The target was a type II toxin-antitoxin system RelE/ParE family toxin from Robiginitomaculaceae.

Target sequence: MRRVKWAEKAEAEFLEAIDYISDDNPNAAEAVRQRIIETANLLGRRPIGRPGRMLNVYEKTVLKTSYILAYEVTDEEINIIRVIHSAQNWTPQNWPKD

Starting antibody Fv, numbered sequentially along each chain: VH: QVQLQESGPGLVKPSETLSLTCTVSGGPLLSVYYGQGWIRQPPGKGLEWIGSIRRSGRAKYNPSLKSRVTISVDTSKNQFSLKMNSMTAADTAVYYCARARYSLDSGTNTILYIGFDYWGQGTLVTVSS VL: QSALTQPPSVSGAPGQRVAISCTGSSADIGSGNYVHWYQQLPRTAPKLLIYGNSYRASGVPDRFSGSQSGTSASLVITGLQPEDEADYFCQSGSFVRGPSVFGTGTKVTVL

All structures and mutation effects described here were computed predictions, not measurements.

The first design carried VL V96I, in CDR-L3, which was predicted to be beneficial for binding. Valine had rested against target Pro26 and Ala29. Isoleucine kept those contacts and also reached target Ile18, Ser22, Glu30 and Arg33, suggesting that its extra methylene filled more of this helical surface. This design became the reference, the best so far and the basis for further mutation.

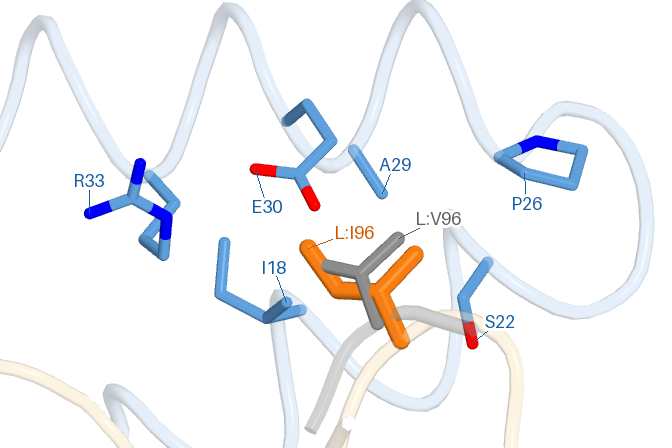
VL V96I, with the old side chain in gray, the new one in orange, and target Ile18, Ser22, Pro26, Ala29, Glu30 and Arg33 in blue. Each close-up shows one of several predicted models, with close polar atoms joined by dashes; the text follows the consensus of the predictions, so the two can differ.

In the VH T110D variant, predicted recognition of the target was far better. This CDR-H3 threonine had made no consistent contact, whereas aspartate formed a salt bridge with target Arg33 and lay against Ile37. Pairing an unused position with a positive charge probably explained much of the gain. Nearby, VH Asn109 shifted from target Ile37 to Ala40, VH Ile111 left target Arg33, and VL Arg97 gained a salt bridge to target Glu30. The mutation was carried into the reference.

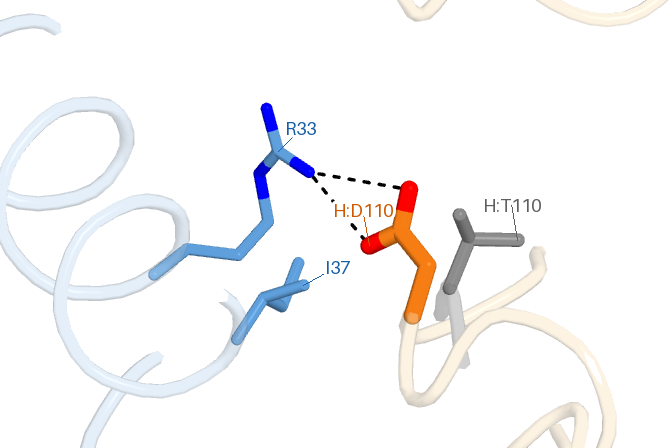
VH T110D beside target Arg33 and Ile37.

When VL F95W was modeled, the complex was destabilized. Like phenylalanine, tryptophan covered target Leu15, Ile18 and Asp19, and it added a hydrogen bond to the Leu15 backbone. However, neighboring VL Ile96 lost touch with target Arg33. The larger ring may have disturbed CDR-L3, though the contacts gave no clear explanation. Phenylalanine stayed.

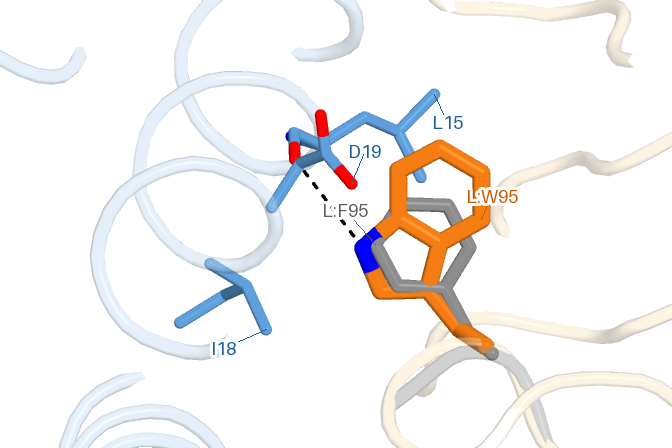
VL F95W with target Leu15, Ile18 and Asp19.

The combined effect of VH V32P and the reversion VL I96V on predicted binding was favorable. In CDR-H1, proline touched target Ala12, Leu15 and Glu16, as valine had. VL Val96 kept target Pro26, Ala29 and Glu30 but gave up Ile18, Ser22 and Arg33. Meanwhile, VH Ile111 regained target Arg33, and VH Ser56 gained a backbone hydrogen bond to target Asp19. Proline may have stiffened its loop in a useful shape, but neither mutation was tried alone on this reference, so credit could not be assigned. Both entered the new reference.

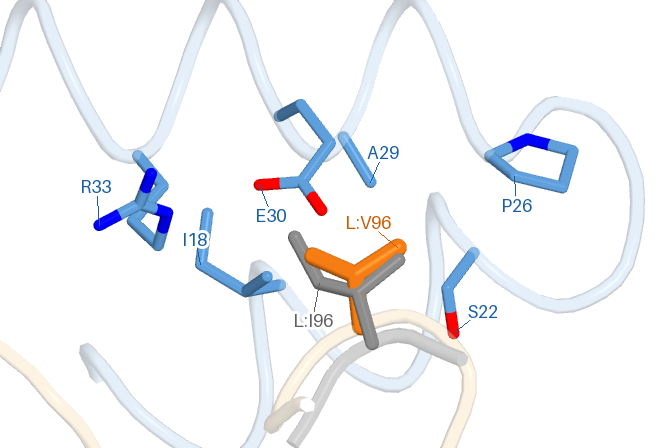
VL I96V among target Ile18, Ser22, Pro26, Ala29, Glu30 and Arg33.

Given VH R58K, in CDR-H2, the variant was expected to roughly equal the reference in binding. Lysine preserved arginine's packing against target Asp23 and its salt bridge with Asp24, and added a hydrogen bond to the Asp23 backbone. VH Ser56 also made further contact with target Asp19. Either positive side chain seemed to suit this acidic patch, and the reference was left unchanged.

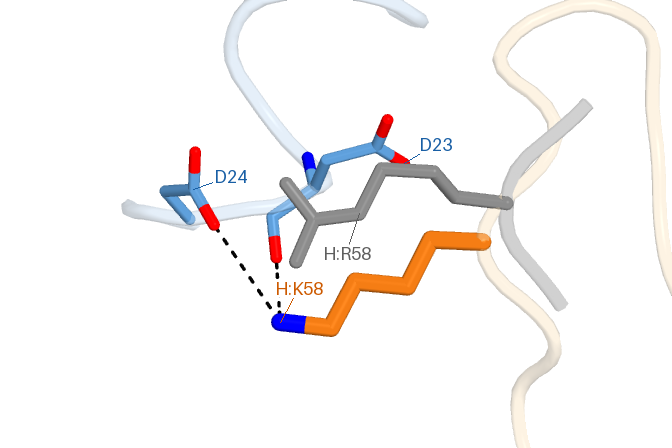
VH R58K next to target Asp23 and Asp24.

Relative to the reference, VH N109H was predicted to bind worse. In CDR-H3, asparagine had hydrogen-bonded to target Trp6 and Asn41 while touching Ala40. Histidine kept the Trp6 bond and packed against target Val4, Trp6 and Ala40, but lost the bond to Asn41. The backbone hydrogen bond between VH Leu104 and target Glu11 also disappeared. Added packing apparently could not replace the small amide's polar fit, so asparagine was retained.

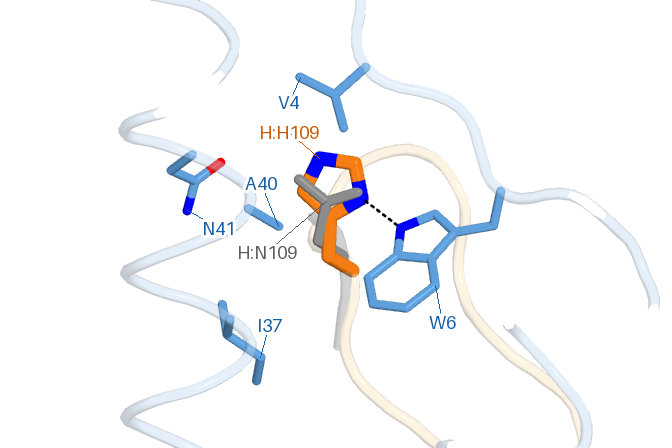
VH N109H with target Val4, Trp6, Ile37, Ala40 and Asn41.

For binding to the target, VH R55Y was computed to be harmful. This CDR-H2 arginine had formed a salt bridge with target Glu16, against which the uncharged tyrosine merely rested. VH Leu104 also lost its backbone bond to target Glu11, and VH Ile111 lost target Arg33. The missing charge pair was a likely cause, and the mutation was dropped.

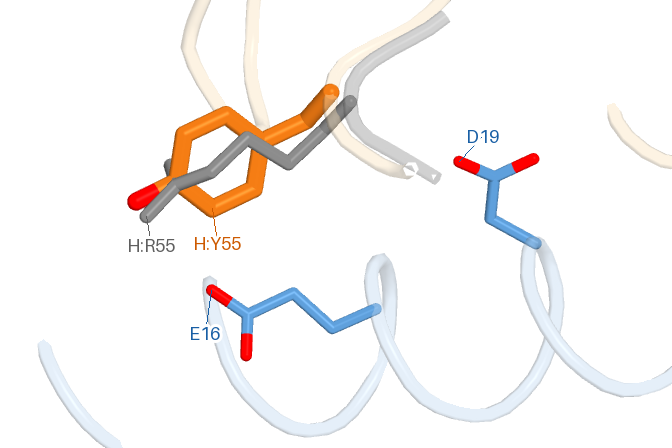
VH R55Y near target Glu16 and Asp19.

In the VL F95I variant, modeled recognition was poorer. Where phenylalanine had spanned target Leu15, Ile18 and Asp19, isoleucine reached only Ile18. VH Lys60 gained a salt bridge to target Asp19, but VH Pro32, Ser56 and Ile111 lost their respective contacts with target Leu15, Asp19 and Arg33. With tryptophan also disfavored, the site appeared to prefer a flat ring of phenylalanine's size. The reference stood.

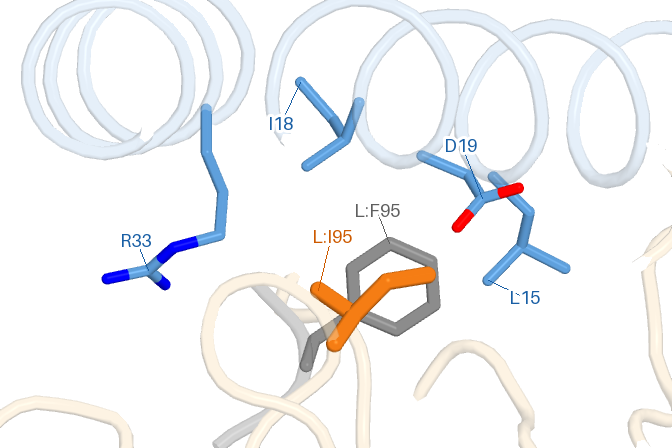
VL F95I with target Leu15, Ile18, Asp19 and Arg33.

When VH L104V was modeled, the stability of the complex was essentially unaffected. Valine kept this CDR-H3 position's contacts with target Trp6, Glu11 and Phe14, including the backbone hydrogen bond to Glu11. VH Tyr33 picked up target Ala12 and the Glu8 backbone, while VH Ile111 lost target Arg33. A shorter aliphatic side chain seemed sufficient but offered no advantage, so leucine remained.

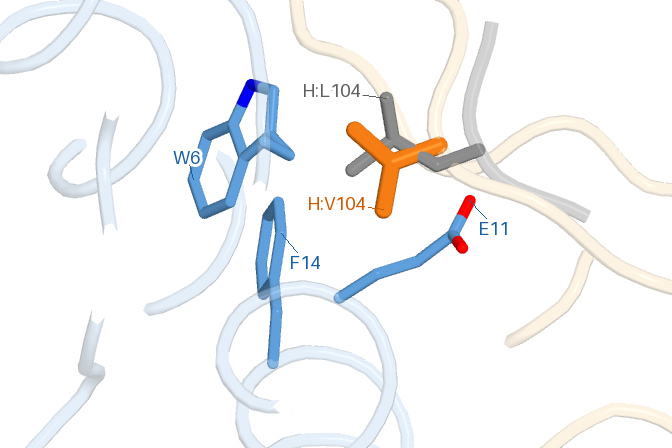
VH L104V beside target Trp6, Glu11 and Phe14.

The joint effect of VH R55Y and VL V96I on predicted binding was detrimental. Isoleucine again extended the valine's reach to target Ile18, Ser22 and Arg33, but tyrosine lost the salt bridge to target Glu16 and found no lasting contact. Since VH R55Y had been harmful alone, it was the likelier cause, and the broader VL packing did not make up for it. Neither mutation was kept.

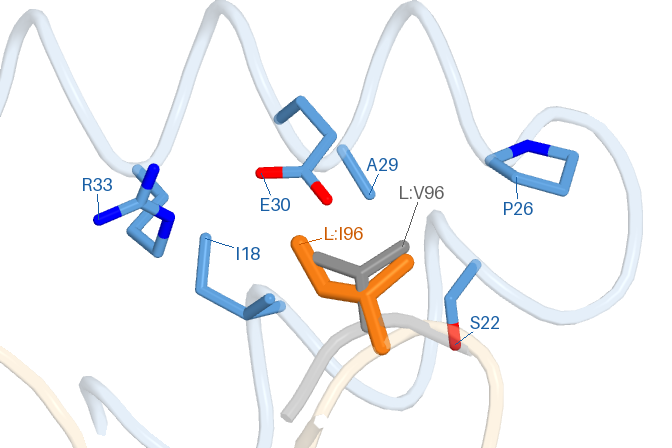
VL V96I with target Ile18, Ser22, Pro26, Ala29, Glu30 and Arg33.

Given VH R54T, the variant was expected to fall far short of the reference in binding. Threonine still touched target Asp19 but could not reproduce arginine's salt bridge to it. Elsewhere in CDR-H2, VH Ser56 lost its backbone bond to that aspartate, and VH Arg58 switched its salt bridge from target Asp24 to Asp23. VH Pro32 also lost target Leu15. The arginine probably helped position the loop as well as pairing charges, and it was retained.

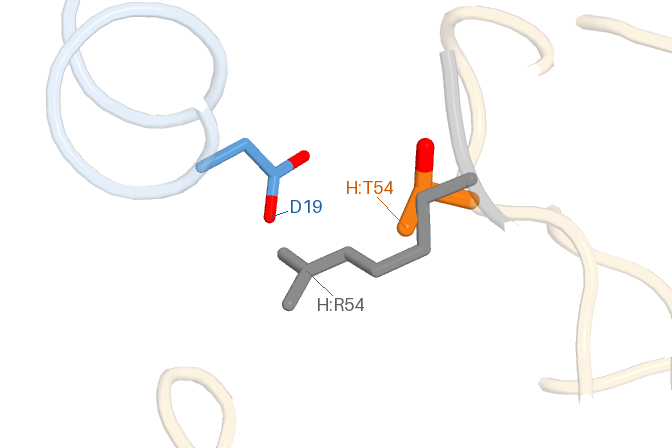
VH R54T next to target Asp19.

Relative to the reference, VH R58L was expected to bind worse. Leucine stayed against target Asp23 but lost the salt bridge to Asp24. VH Ser56 gained contact with target Asp19, and VH Leu104 lost its backbone bond to target Glu11. Because lysine had been tolerated, positive charge seemed to be what this position needed. Leucine was not adopted.

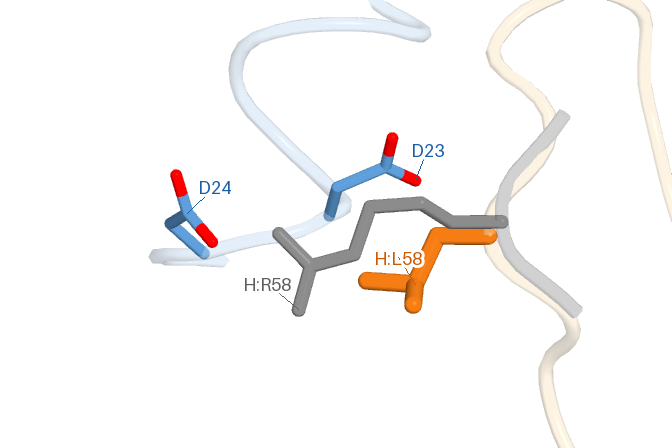
VH R58L with target Asp23 and Asp24.

For binding to the target, VH Y33N was predicted to be harmful. In CDR-H1, tyrosine had hydrogen-bonded to target Glu11 and packed against Glu11 and Leu15. Asparagine kept only the hydrogen bond, which suggested that the ring's packing mattered. The reference kept tyrosine.

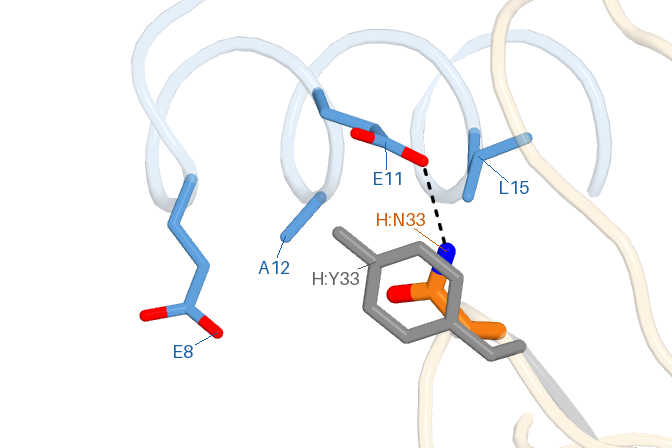
VH Y33N near target Glu8, Glu11, Ala12 and Leu15.

In the VH Y33R variant, predicted recognition was far poorer. Arginine formed salt bridges with target Glu8 and Glu11, bonded to the Glu8 backbone and still lay against Glu11, but it lost tyrosine's contact with Leu15. VH Ser56 also lost its backbone bond to target Asp19, and VH Asn109 left target Ala40. New charge pairs apparently could not replace aromatic packing, although the contacts did not fully explain the size of the drop. The mutation was discarded.

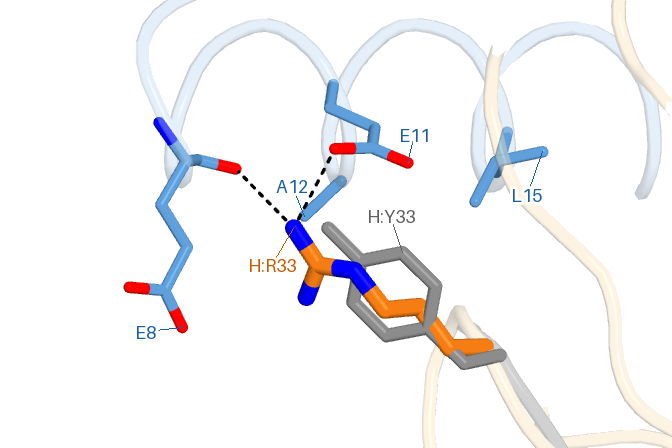
VH Y33R near target Glu8, Glu11, Ala12 and Leu15.

When VH K60N was modeled, the complex was about as stable as the reference. This CDR-H2 lysine had hydrogen-bonded to target Ser22, whereas asparagine made no persistent contact. VH Tyr33 gained target Ala12, and VH Ser56 added a hydrogen bond to target Asp19. The lysine's bond was probably either dispensable or offset by these gains, and the reference was unchanged.

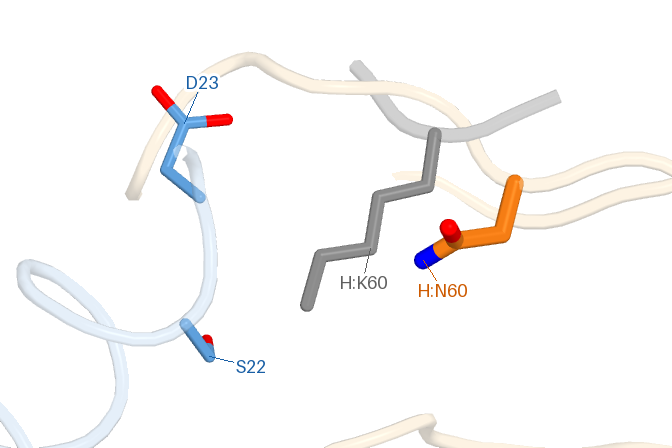
VH K60N beside target Ser22 and Asp23.

The best design overall was the fourth, which differed from the start by VH V32P and VH T110D, with VL position 96 back at valine. It was predicted to bind far better than the starting Fv, and its interface was modeled with confidence.

Final sequence: VH: QVQLQESGPGLVKPSETLSLTCTVSGGPLLSPYYGQGWIRQPPGKGLEWIGSIRRSGRAKYNPSLKSRVTISVDTSKNQFSLKMNSMTAADTAVYYCARARYSLDSGTNDILYIGFDYWGQGTLVTVSS VL: QSALTQPPSVSGAPGQRVAISCTGSSADIGSGNYVHWYQQLPRTAPKLLIYGNSYRASGVPDRFSGSQSGTSASLVITGLQPEDEADYFCQSGSFVRGPSVFGTGTKVTVL

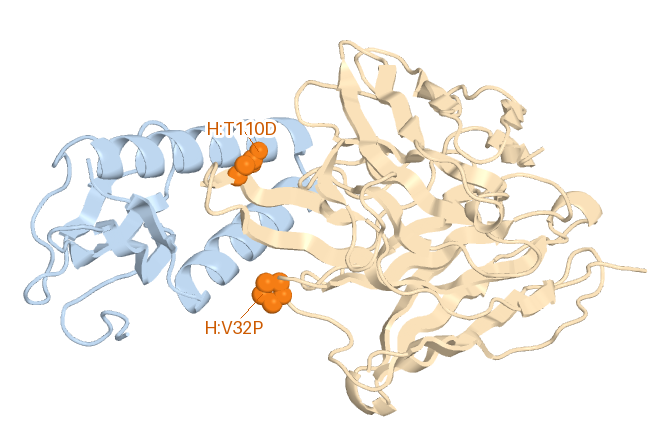
The whole final complex, with the target in pale blue, the binder in pale orange, and the changed side chains from VH V32P and T110D as orange spheres.

Overall, the predictions favored well-placed complementary charges along the target's helices. These were aspartate at VH 110 for target Arg33, arginine at VH 54 for target Asp19, arginine at VH 55 for target Glu16, and arginine or lysine at VH 58 for target Asp24. Around target Leu15 and Ile18 they favored aromatic rings, with tyrosine at VH 33 and phenylalanine at VL 95. Asparagine at VH 109 suited target Trp6 and Asn41, and either leucine or valine served at VH 104. Proline at VH 32 was favored together with valine at VL 96, although isoleucine at VL 96 had helped the starting design, and VH 60 tolerated losing its lysine. The predictions argued against neutralizing the CDR-H2 arginines, especially VH Arg54, against enlarging or shrinking VL Phe95, against histidine at VH 109, and against trading the VH Tyr33 ring for an amide or a charge, even one that made new salt bridges.